Editing an antibody Fv against a bacterial thioredoxin family protein

The target was a bacterial thioredoxin family protein: MSSTWSCEAESAVKIQILGTGCAKCQKLAQVAEQAAGELGLAYEMEKVTDPMRMAQMGVMRTPALAVDGVVKLSGRVPEAAELKLLLGAPR

The starting Fv, numbered sequentially along each chain, was: VH: EVQLVQSGAEVKKPGESLKISCKGSGYTFTNLYIGWVRQMPGKGLEWMGDIWINISESYYSEKFKVQVTISADKSISTAYLQWSSLKASDTAMYYCARHKSPYTFAFAYWGQGTLVTVSS VL: DIVMTQTPLSLSVTPGQPASISCRSSQSLVESYGKILLHWYLQKPGQSPQLLIYEVSNRFEGVPDRFSGSGSGTDFTLKISRVEAEDVGVYYCMQQDEESSTFGQGTKVEIK

Predicted starting complex, target first:
């Protein structure tokens, strides 16, 4: 219960990396960690590799990044500066 | 019912700009893409690119990547195809199309087409 | 980009007879999301294209069961078991991958 209950209360940002674990997917995760760290965000990262789940989220092109279940980019790996804008904005 | 309604036919001169539109209606889920397909007179279908309207991410065929801009206004569920400087070779029918569902990427719903005529 | 090659480019069929259209890709079409993203479209004279078959073999809603699709790797086939007058038009295969979507050049089907 603590993991399911305290998550929302702590305001952690959920960053989801969608893809099959390829090099671009790993790079996107690295850039996202860098951006979140530079912003000082409390975050948790999920790697979504299930093709069914990616399709249900509308992702046709990997890698993709979602914040709290909302896809923000697909089919590219941006610079950390762009990700900071995406992660720093209210959801 | 799902509908895609395109802007009307255009007659233009080389060098002019143009922006044509494709407005979607009859659906509430927006995890879907709008694609653009060219058909030159008497020729087959060519995929130009598509856009995920919700995140405003556009994806282009290499052939069309620098020739056109695909954009959207998600507040009115409308996608656009745009030229900064038309050429006579841009004379064609242009279709927009939407994916069948978030789960199935085949183009299931098609606009009526926009005929663009560019002549000097 | 993947090139999609259709054969024949033109087909004249006696009503009630079968027809078969081949689509060959320049590279093996691999699964994406557990599916091969190969689709068939029909463009009737003066109309917008319409979806017939998606993901190799699934008929779209309202498509008669005389239409069927099959194939794998580089070779895909659309079959019409009994051609009717309403089946006249140009048939296109199309593949999708993460980089692009590519149509074949089309097969014109006519009734003789």
């Amino acid at each position: 219960m603590s993991s399911t209950w305290s998550c929302e209360a702590e305001s952690a940002v959920k960053i989801q990396i969608l893809g099959t674990g390829c090099a671009k997917c790993q790079k996107l995760a690295q850039v996202a960690e860098q951006a979140a760290g530079e912003l000082g965000l409390a975050y948790e990262m999920e790697k979504v590799t299930d093709p069914m789940r990616m399709a249900q989220m509308g992702v046709m092109r990997t890698p993709a990044l979602a914040v709290d279940g909302v896809v923000k980019l697909s089919g590219r790996v941006p610079e950390a500066a762009e990700l900071k804008l995406l992660l720093g904005a209210p959801r | 019912e799902v509908q895609l309604v395109q802007s009307g036919a255009e007659v233009k001169k080389p060098g002019e700009s143009l922006k044509i539109s494709c407005k979607g209606s009859g659906y509430t889920f927006t995890n879907l893409y709008i694609g653009w397909v060219r058909q030159m007179p008497g020729k087959g279908l060519e995929w130009m690119g598509d856009i995920w309207i919700n995140i405003s991410e556009s994806y282009y065929s290499e052939k069309f990547k620098v020739q056109v801009t695909i954009s959207a206004d998600k507040s009115i569920s409308t996608a656009y195809l745009q030229w900064s400087s038309l050429k006579a070779s841009d004379t064609a029918m242009y279709y927009c199309a939407r994916h069948k569902s978030p789960y199935t990427f085949a183009f299931a719903y098609w606009g009526q087409g926009t005929l663009v005529t560019v002549s000097s | 980009d993947i090139v999609m090659t259709q054969t024949p480019l033109s087909l004249s069929v006696t009503p009630g007879q079968p027809a078969s259209i081949s689509c060959r890709s320049s590279q093996s079409l691999v699964e994406s999301y557990g599916k091969i993203l190969l689709h068939w479209y029909l463009q009737k004279p003066g109309q917008s294209p319409q979806l017939l078959i998606y993901e190799v073999s699934n008929r779209f809603e309202g498509v008669p069961d005389r239409f069927s699709g099959s194939g794998s790797g580089t070779d895909f086939t659309l079959k019409i078991s009994r051609v009717e007058a309403e089946d006249v038009g140009v048939y296109y295969c199309m593949q999708q991958d993460e980089e692009s979507s590519t149509f074949g050049q089309g097969t014109k089907v006519e009734i003789k």

All structures and effects on binding described here were computed, not measured.

The first variant was VH D50N + I55L. VH Asp50 had formed a salt bridge with target Arg61, while VH Ile55 lay against target Val71, Lys72 and Leu73. The variant scored far below the starting design, which remained the incumbent, the best design so far. No reliable binding geometry emerged. Neutralizing the partner of Arg61 was a plausible cause, although leucine's different branching may also have mattered.

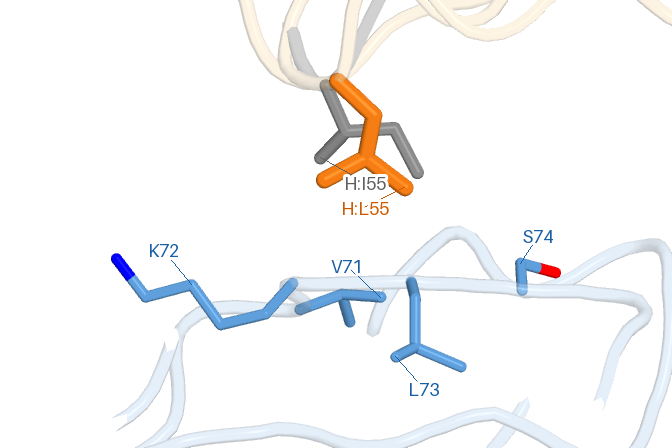
VH I55L is shown with the old side chain gray, the new one orange, and target Val71, Lys72, Leu73 and Ser74 blue. Dashes in these pictures mark polar contacts in a single prediction; the text follows the consensus of the predictions, so the two can differ.

Next came VL L37W + E98Q. VL Leu37 had made no consistent contact, whereas VL Glu98 rested on target Arg61 and hydrogen-bonded to it and to Thr62. The pair was expected to enhance affinity and was carried forward. Trp37 reached target Met60, and Gln98 kept the glutamate's contacts while adding a hydrogen bond to the Thr62 backbone. Elsewhere, VL Tyr33 gained target Val59, while VH Ile55 lost target Lys72 and VH His99 lost Met60. Either the larger ring or the amide's ability to donate a hydrogen bond could have explained the gain.

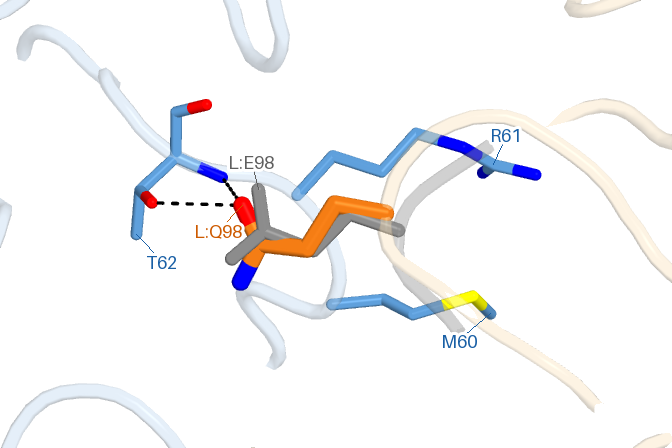
VL E98Q is shown beside target Met60, Arg61 and Thr62.

VH Y59D + F105W changed two aromatic residues. VH Tyr59 had touched target Arg61 and Ser74, hydrogen-bonding to the serine's backbone, and VH Phe105 had touched target Met60. This variant was expected to be a much weaker binder and was dropped. Asp59 formed a salt bridge with Arg61 but gave up Ser74. Trp105 met target Val59 and Met60, while VL Tyr33 lost its packing on the former and VL Trp37 on the latter. The bulkier ring may have displaced its neighbours, and the new contacts apparently did not compensate.

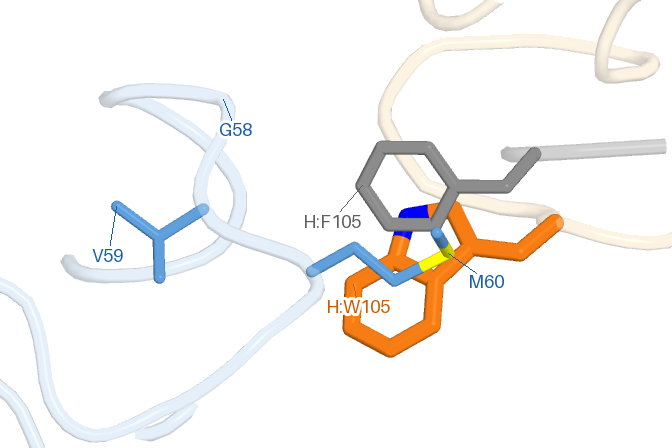
VH F105W is shown with target Gly58, Val59 and Met60.

VH Y33M + VL Y33I replaced a tyrosine in each chain. VH Tyr33 had leaned on target Met60 and hydrogen-bonded to the backbone of Gly58 and Met60. VL Tyr33 had covered target Pro51, Met54, Ala55 and Val59, with a hydrogen bond to the Val59 backbone. The edits were predicted to diminish binding greatly, so the incumbent stayed. VH Met33 only grazed target Arg61 and VL Ile33 retained just Pro51, although VL Gln96 picked up Met60. Neither replacement had a ring or a hydroxyl, which probably cost both packing and backbone recognition.

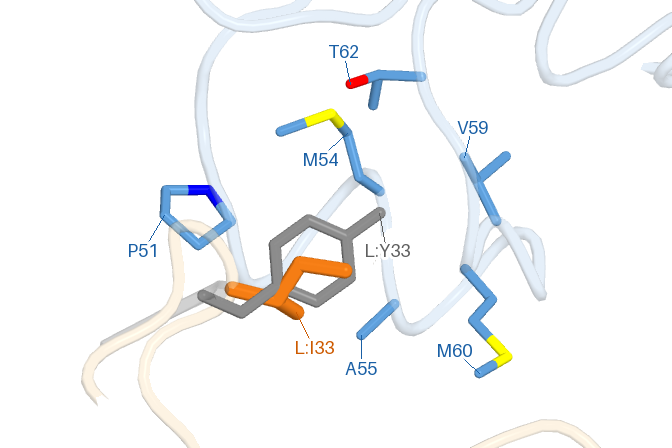
VL Y33I is shown among target Pro51, Met54, Ala55, Val59, Met60 and Thr62.

In VH Y33A + VL Q98E, the tyrosine at target Gly58 and Met60 was cut back, and the glutamine at target Arg61 and Thr62 reverted to glutamate. The result scored far below the incumbent, and its position on the target was uncertain. Because VL Glu98 had been compatible with the starting interface, suspicion fell mainly on the alanine, though the pairing could not prove it.

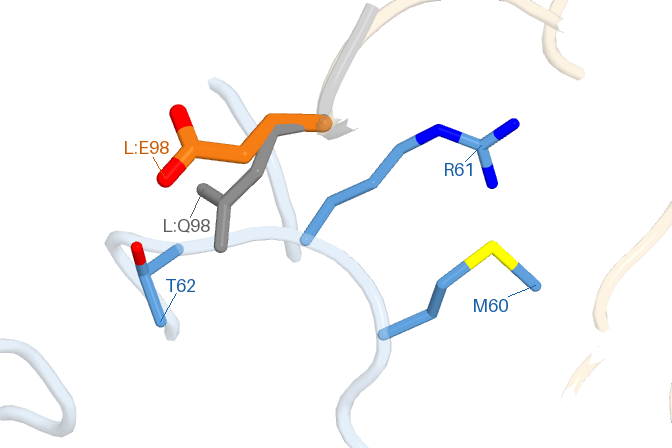
VL Q98E is overlaid on the earlier design's pose, near target Met60, Arg61 and Thr62.

VH Y33I + VL Y33W again altered both tyrosines that hydrogen-bonded to the target backbone from Gly58 to Met60. These edits were expected to reduce affinity sharply and were not kept. The model gave no dependable complex. Isoleucine's side chain could not form hydrogen bonds, and tryptophan, though aromatic, may have held its donor in an unsuitable place.

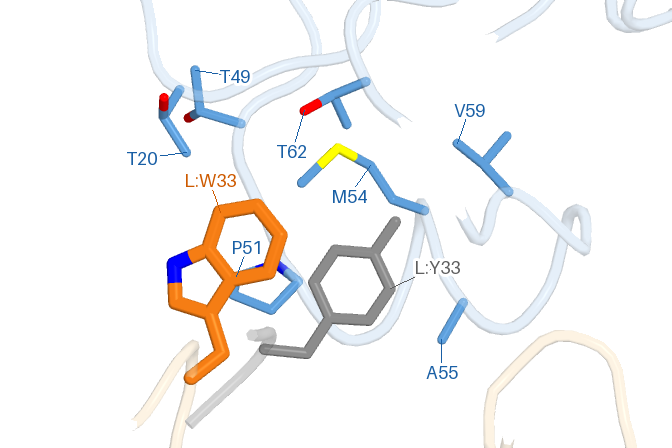
VL Y33W is overlaid on the earlier pose, with target residues including Pro51, Met54, Ala55 and Val59.

VH N31Y + I55D changed an asparagine that touched target Gly58 and the isoleucine lying on target Val71 and Leu73. Binding was predicted to diminish steeply, leaving the incumbent in place. New contacts could not be assigned with confidence. A carboxylate would be costly to bury against those hydrophobic residues, and the tyrosine might also have crowded Gly58.

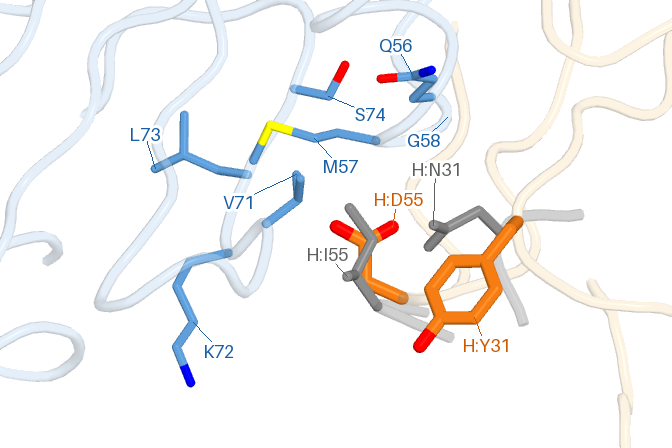
VH N31Y + I55D is shown with target Gln56 to Gly58 and Val71 to Ser74.

VH D50N + VL Y33F edited the aspartate paired with target Arg61 and the tyrosine hydrogen-bonded to target Val59. The variant scored far below the incumbent and had no well-defined placement. Both edits nearly preserved shape, which suggested that the charge, the hydroxyl or both mattered. Both variants containing D50N had now fared badly, but neither tested it alone.

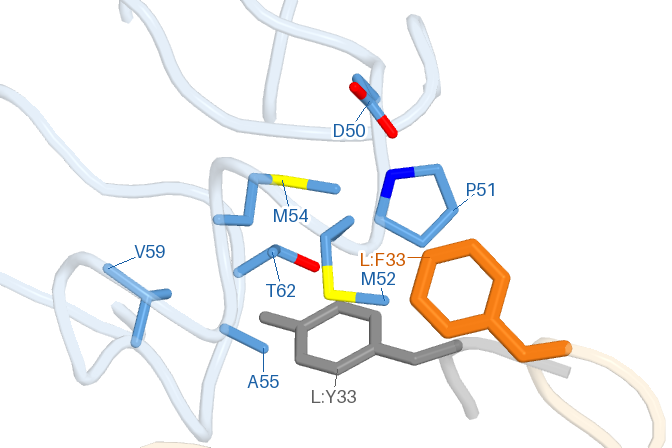
VL Y33F is overlaid on the earlier pose, near target residues including Pro51, Met54, Ala55 and Val59.

The next variant was VH E57S + VL W37L. VH Glu57 had touched target Leu73, hydrogen-bonded to the Ser74 backbone and formed a salt bridge with Arg76, while VL Trp37 had touched target Met60. It was expected to be a weaker binder and was set aside. Ser57 merely brushed Ser74, and Leu37 again made no lasting contact. Both shorter side chains seemed to fall short of their partners.

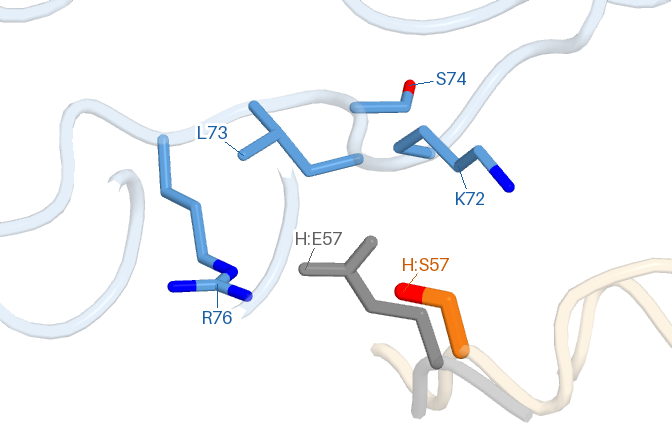
VH E57S is shown with target Lys72, Leu73, Ser74 and Arg76.

VH S101G + VL G34D altered two loop residues that had no stable contact with the target. This variant scored above the incumbent and replaced it. Gly101 still made no regular contact, and Asp34 only skimmed target Pro51, so the contacts did not explain the gain. A change in loop flexibility was one possibility.

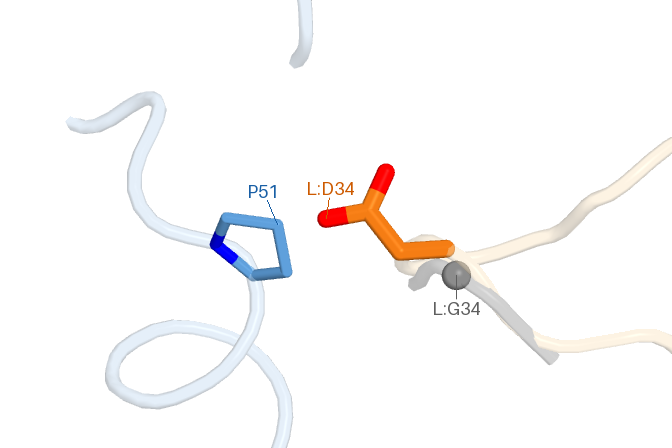
VL G34D is shown beside target Pro51.

VH Y33W + W52I changed the tyrosine at target Gly58 and Met60 together with a tryptophan that spanned target Gly58, Val59, Val71 and Ser74. The combination was expected to reduce affinity greatly and was discarded. Trp33 touched target Met60 and Arg61 and kept the hydrogen bond to Gly58, but not the one to Met60. Ile52 hardly reached Gly58. The Fv also shifted, trading contacts elsewhere, perhaps because isoleucine could not replace the broad support of an indole.

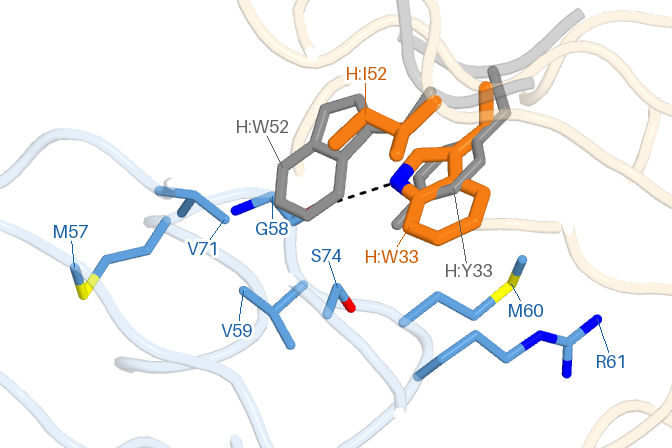
VH Y33W + W52I is shown with target Met57 to Arg61, Val71 and Ser74.

VH Y33L + Y103R replaced that same tyrosine along with VH Tyr103, which had rested on the target's helical Met52, Ala55 and Gln56. The design scored far below the incumbent, with no trustworthy arrangement on the target. Leucine lacked the hydroxyl for backbone bonding, and a flexible, charged arginine probably suited the largely nonpolar helix face poorly.

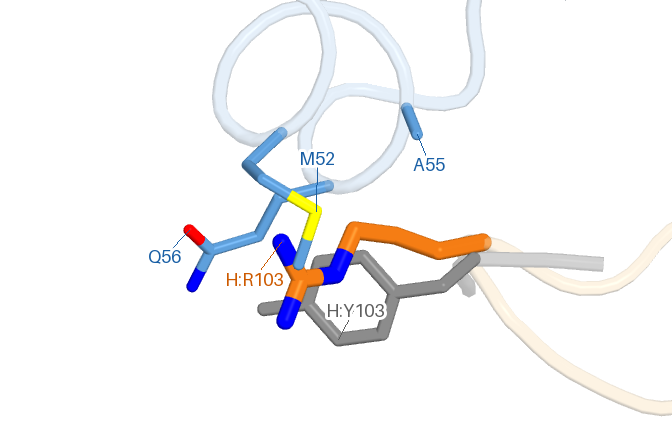
VH Y103R is overlaid on the earlier pose, beside target Met52, Ala55 and Gln56.

In VH Y33A + F105W, both original rings had contacted target Gly58 and Met60. A much weaker binder was expected, and the incumbent held. The predicted complex was too uncertain to interpret. Each edit had already appeared in a poorly scoring variant, and extra bulk at one position apparently could not make up for its removal at the other.

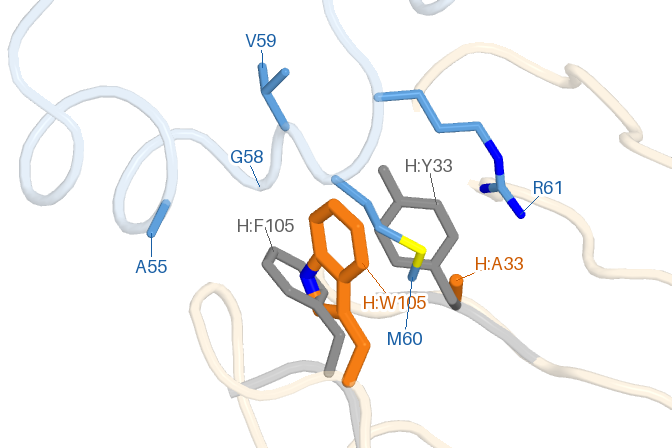
VH Y33A + F105W is overlaid on the earlier pose, with target Ala55 and Gly58 to Arg61.

VH Y103F + VL Y33A edited the tyrosine on target Met52, Ala55 and Gln56 and the one on target Pro51, Met54, Ala55 and Val59. The pair was predicted to diminish binding severely and was not carried forward. Phe103 kept Met52 and Gln56, but Ala33 kept only Pro51. VL Trp37 and VL Gln98 also lost their packing against target Met60 and Arg61, respectively. The contacts pointed more toward the alanine, without clearing the phenylalanine.

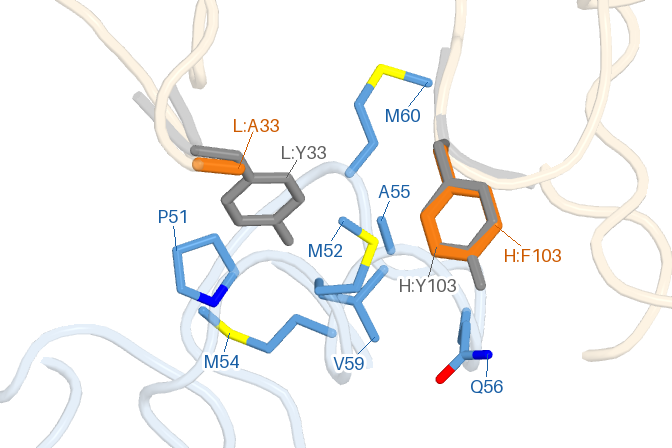
VH Y103F + VL Y33A is shown with target Pro51, Met52, Met54 to Gln56, Val59 and Met60.

VH Y103I + F105E replaced the ring on the target helix and the ring on target Gly58 and Met60. This variant scored far below the incumbent and could not be placed reliably. A charge beside the methionine was probably unfavorable, and isoleucine may have covered less of the helix.

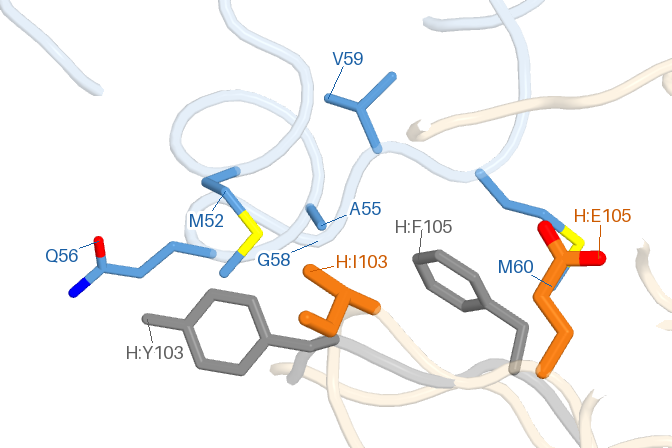
VH Y103I + F105E is overlaid on the earlier pose, with target Met52, Ala55, Gln56 and Gly58 to Met60.

VH L32Q + VL S32Y changed the residue preceding each chain's Tyr33, and neither had consistently touched the target. The edits were predicted to boost binding, giving a new incumbent. Neither new side chain made a persistent contact, and VH Glu57 lost its hydrogen bond to target Ser74. The contacts thus left the gain unexplained, though an indirect effect on the neighbouring tyrosines was conceivable.

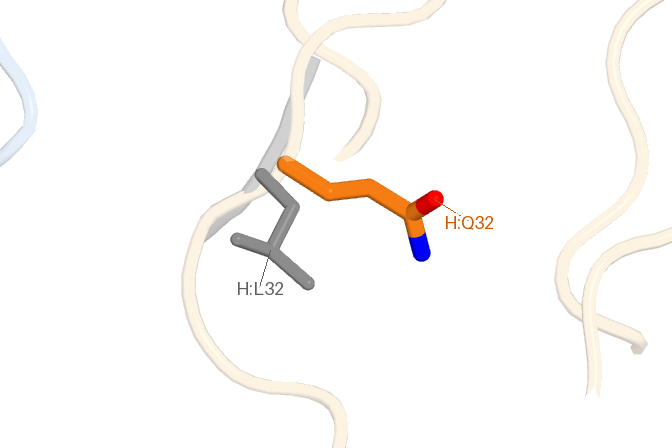
VH L32Q is shown with no target residue close enough to draw.

That variant was the best overall and scored far above the start. It carried VH L32Q + S101G and VL S32Y + G34D + L37W + E98Q.

Its sequence was: VH: EVQLVQSGAEVKKPGESLKISCKGSGYTFTNQYIGWVRQMPGKGLEWMGDIWINISESYYSEKFKVQVTISADKSISTAYLQWSSLKASDTAMYYCARHKGPYTFAFAYWGQGTLVTVSS VL: DIVMTQTPLSLSVTPGQPASISCRSSQSLVEYYDKIWLHWYLQKPGQSPQLLIYEVSNRFEGVPDRFSGSGSGTDFTLKISRVEAEDVGVYYCMQQDQESSTFGQGTKVEIK

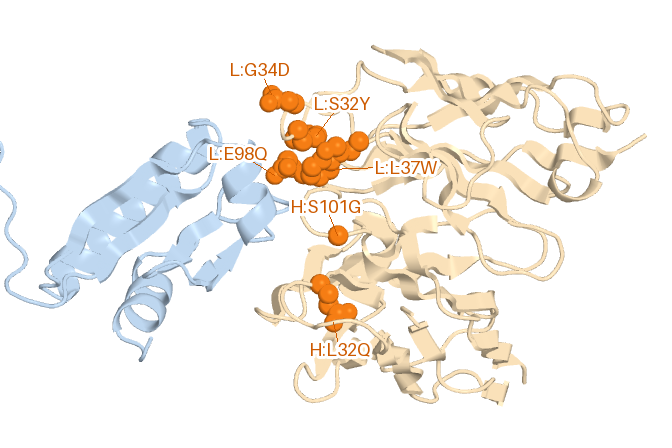
The final complex is shown with the target pale blue, the binder pale orange and the side chains changed from the start as orange spheres.

The predictions favored a binder that enclosed the target loop from Gly58 to Thr62, although paired edits left each position's contribution an inference. They favored tyrosine at both VH 33 and VL 33, offering a ring for packing and a hydroxyl for the target backbone. VH Phe105 and VL Trp37 flanked target Met60, VH Tyr103 covered the helix, and VH Trp52 and Ile55 supplied hydrophobic bulk around target Val71. VH Tyr59 hydrogen-bonded to target Ser74, and VL Gln98 to target Met60 and Thr62. Acidic side chains met the target's basic ones: VH Asp50 with Arg61, VH Glu57 with Arg76 and, in the final model, VL Glu99 with Lys24. The predictions disfavored variants that replaced either Tyr33, shrank VH Trp52, enlarged VH Phe105, removed a salt bridge or put charge against nonpolar patches. The favored variants kept the existing aromatic contacts largely intact while editing around them.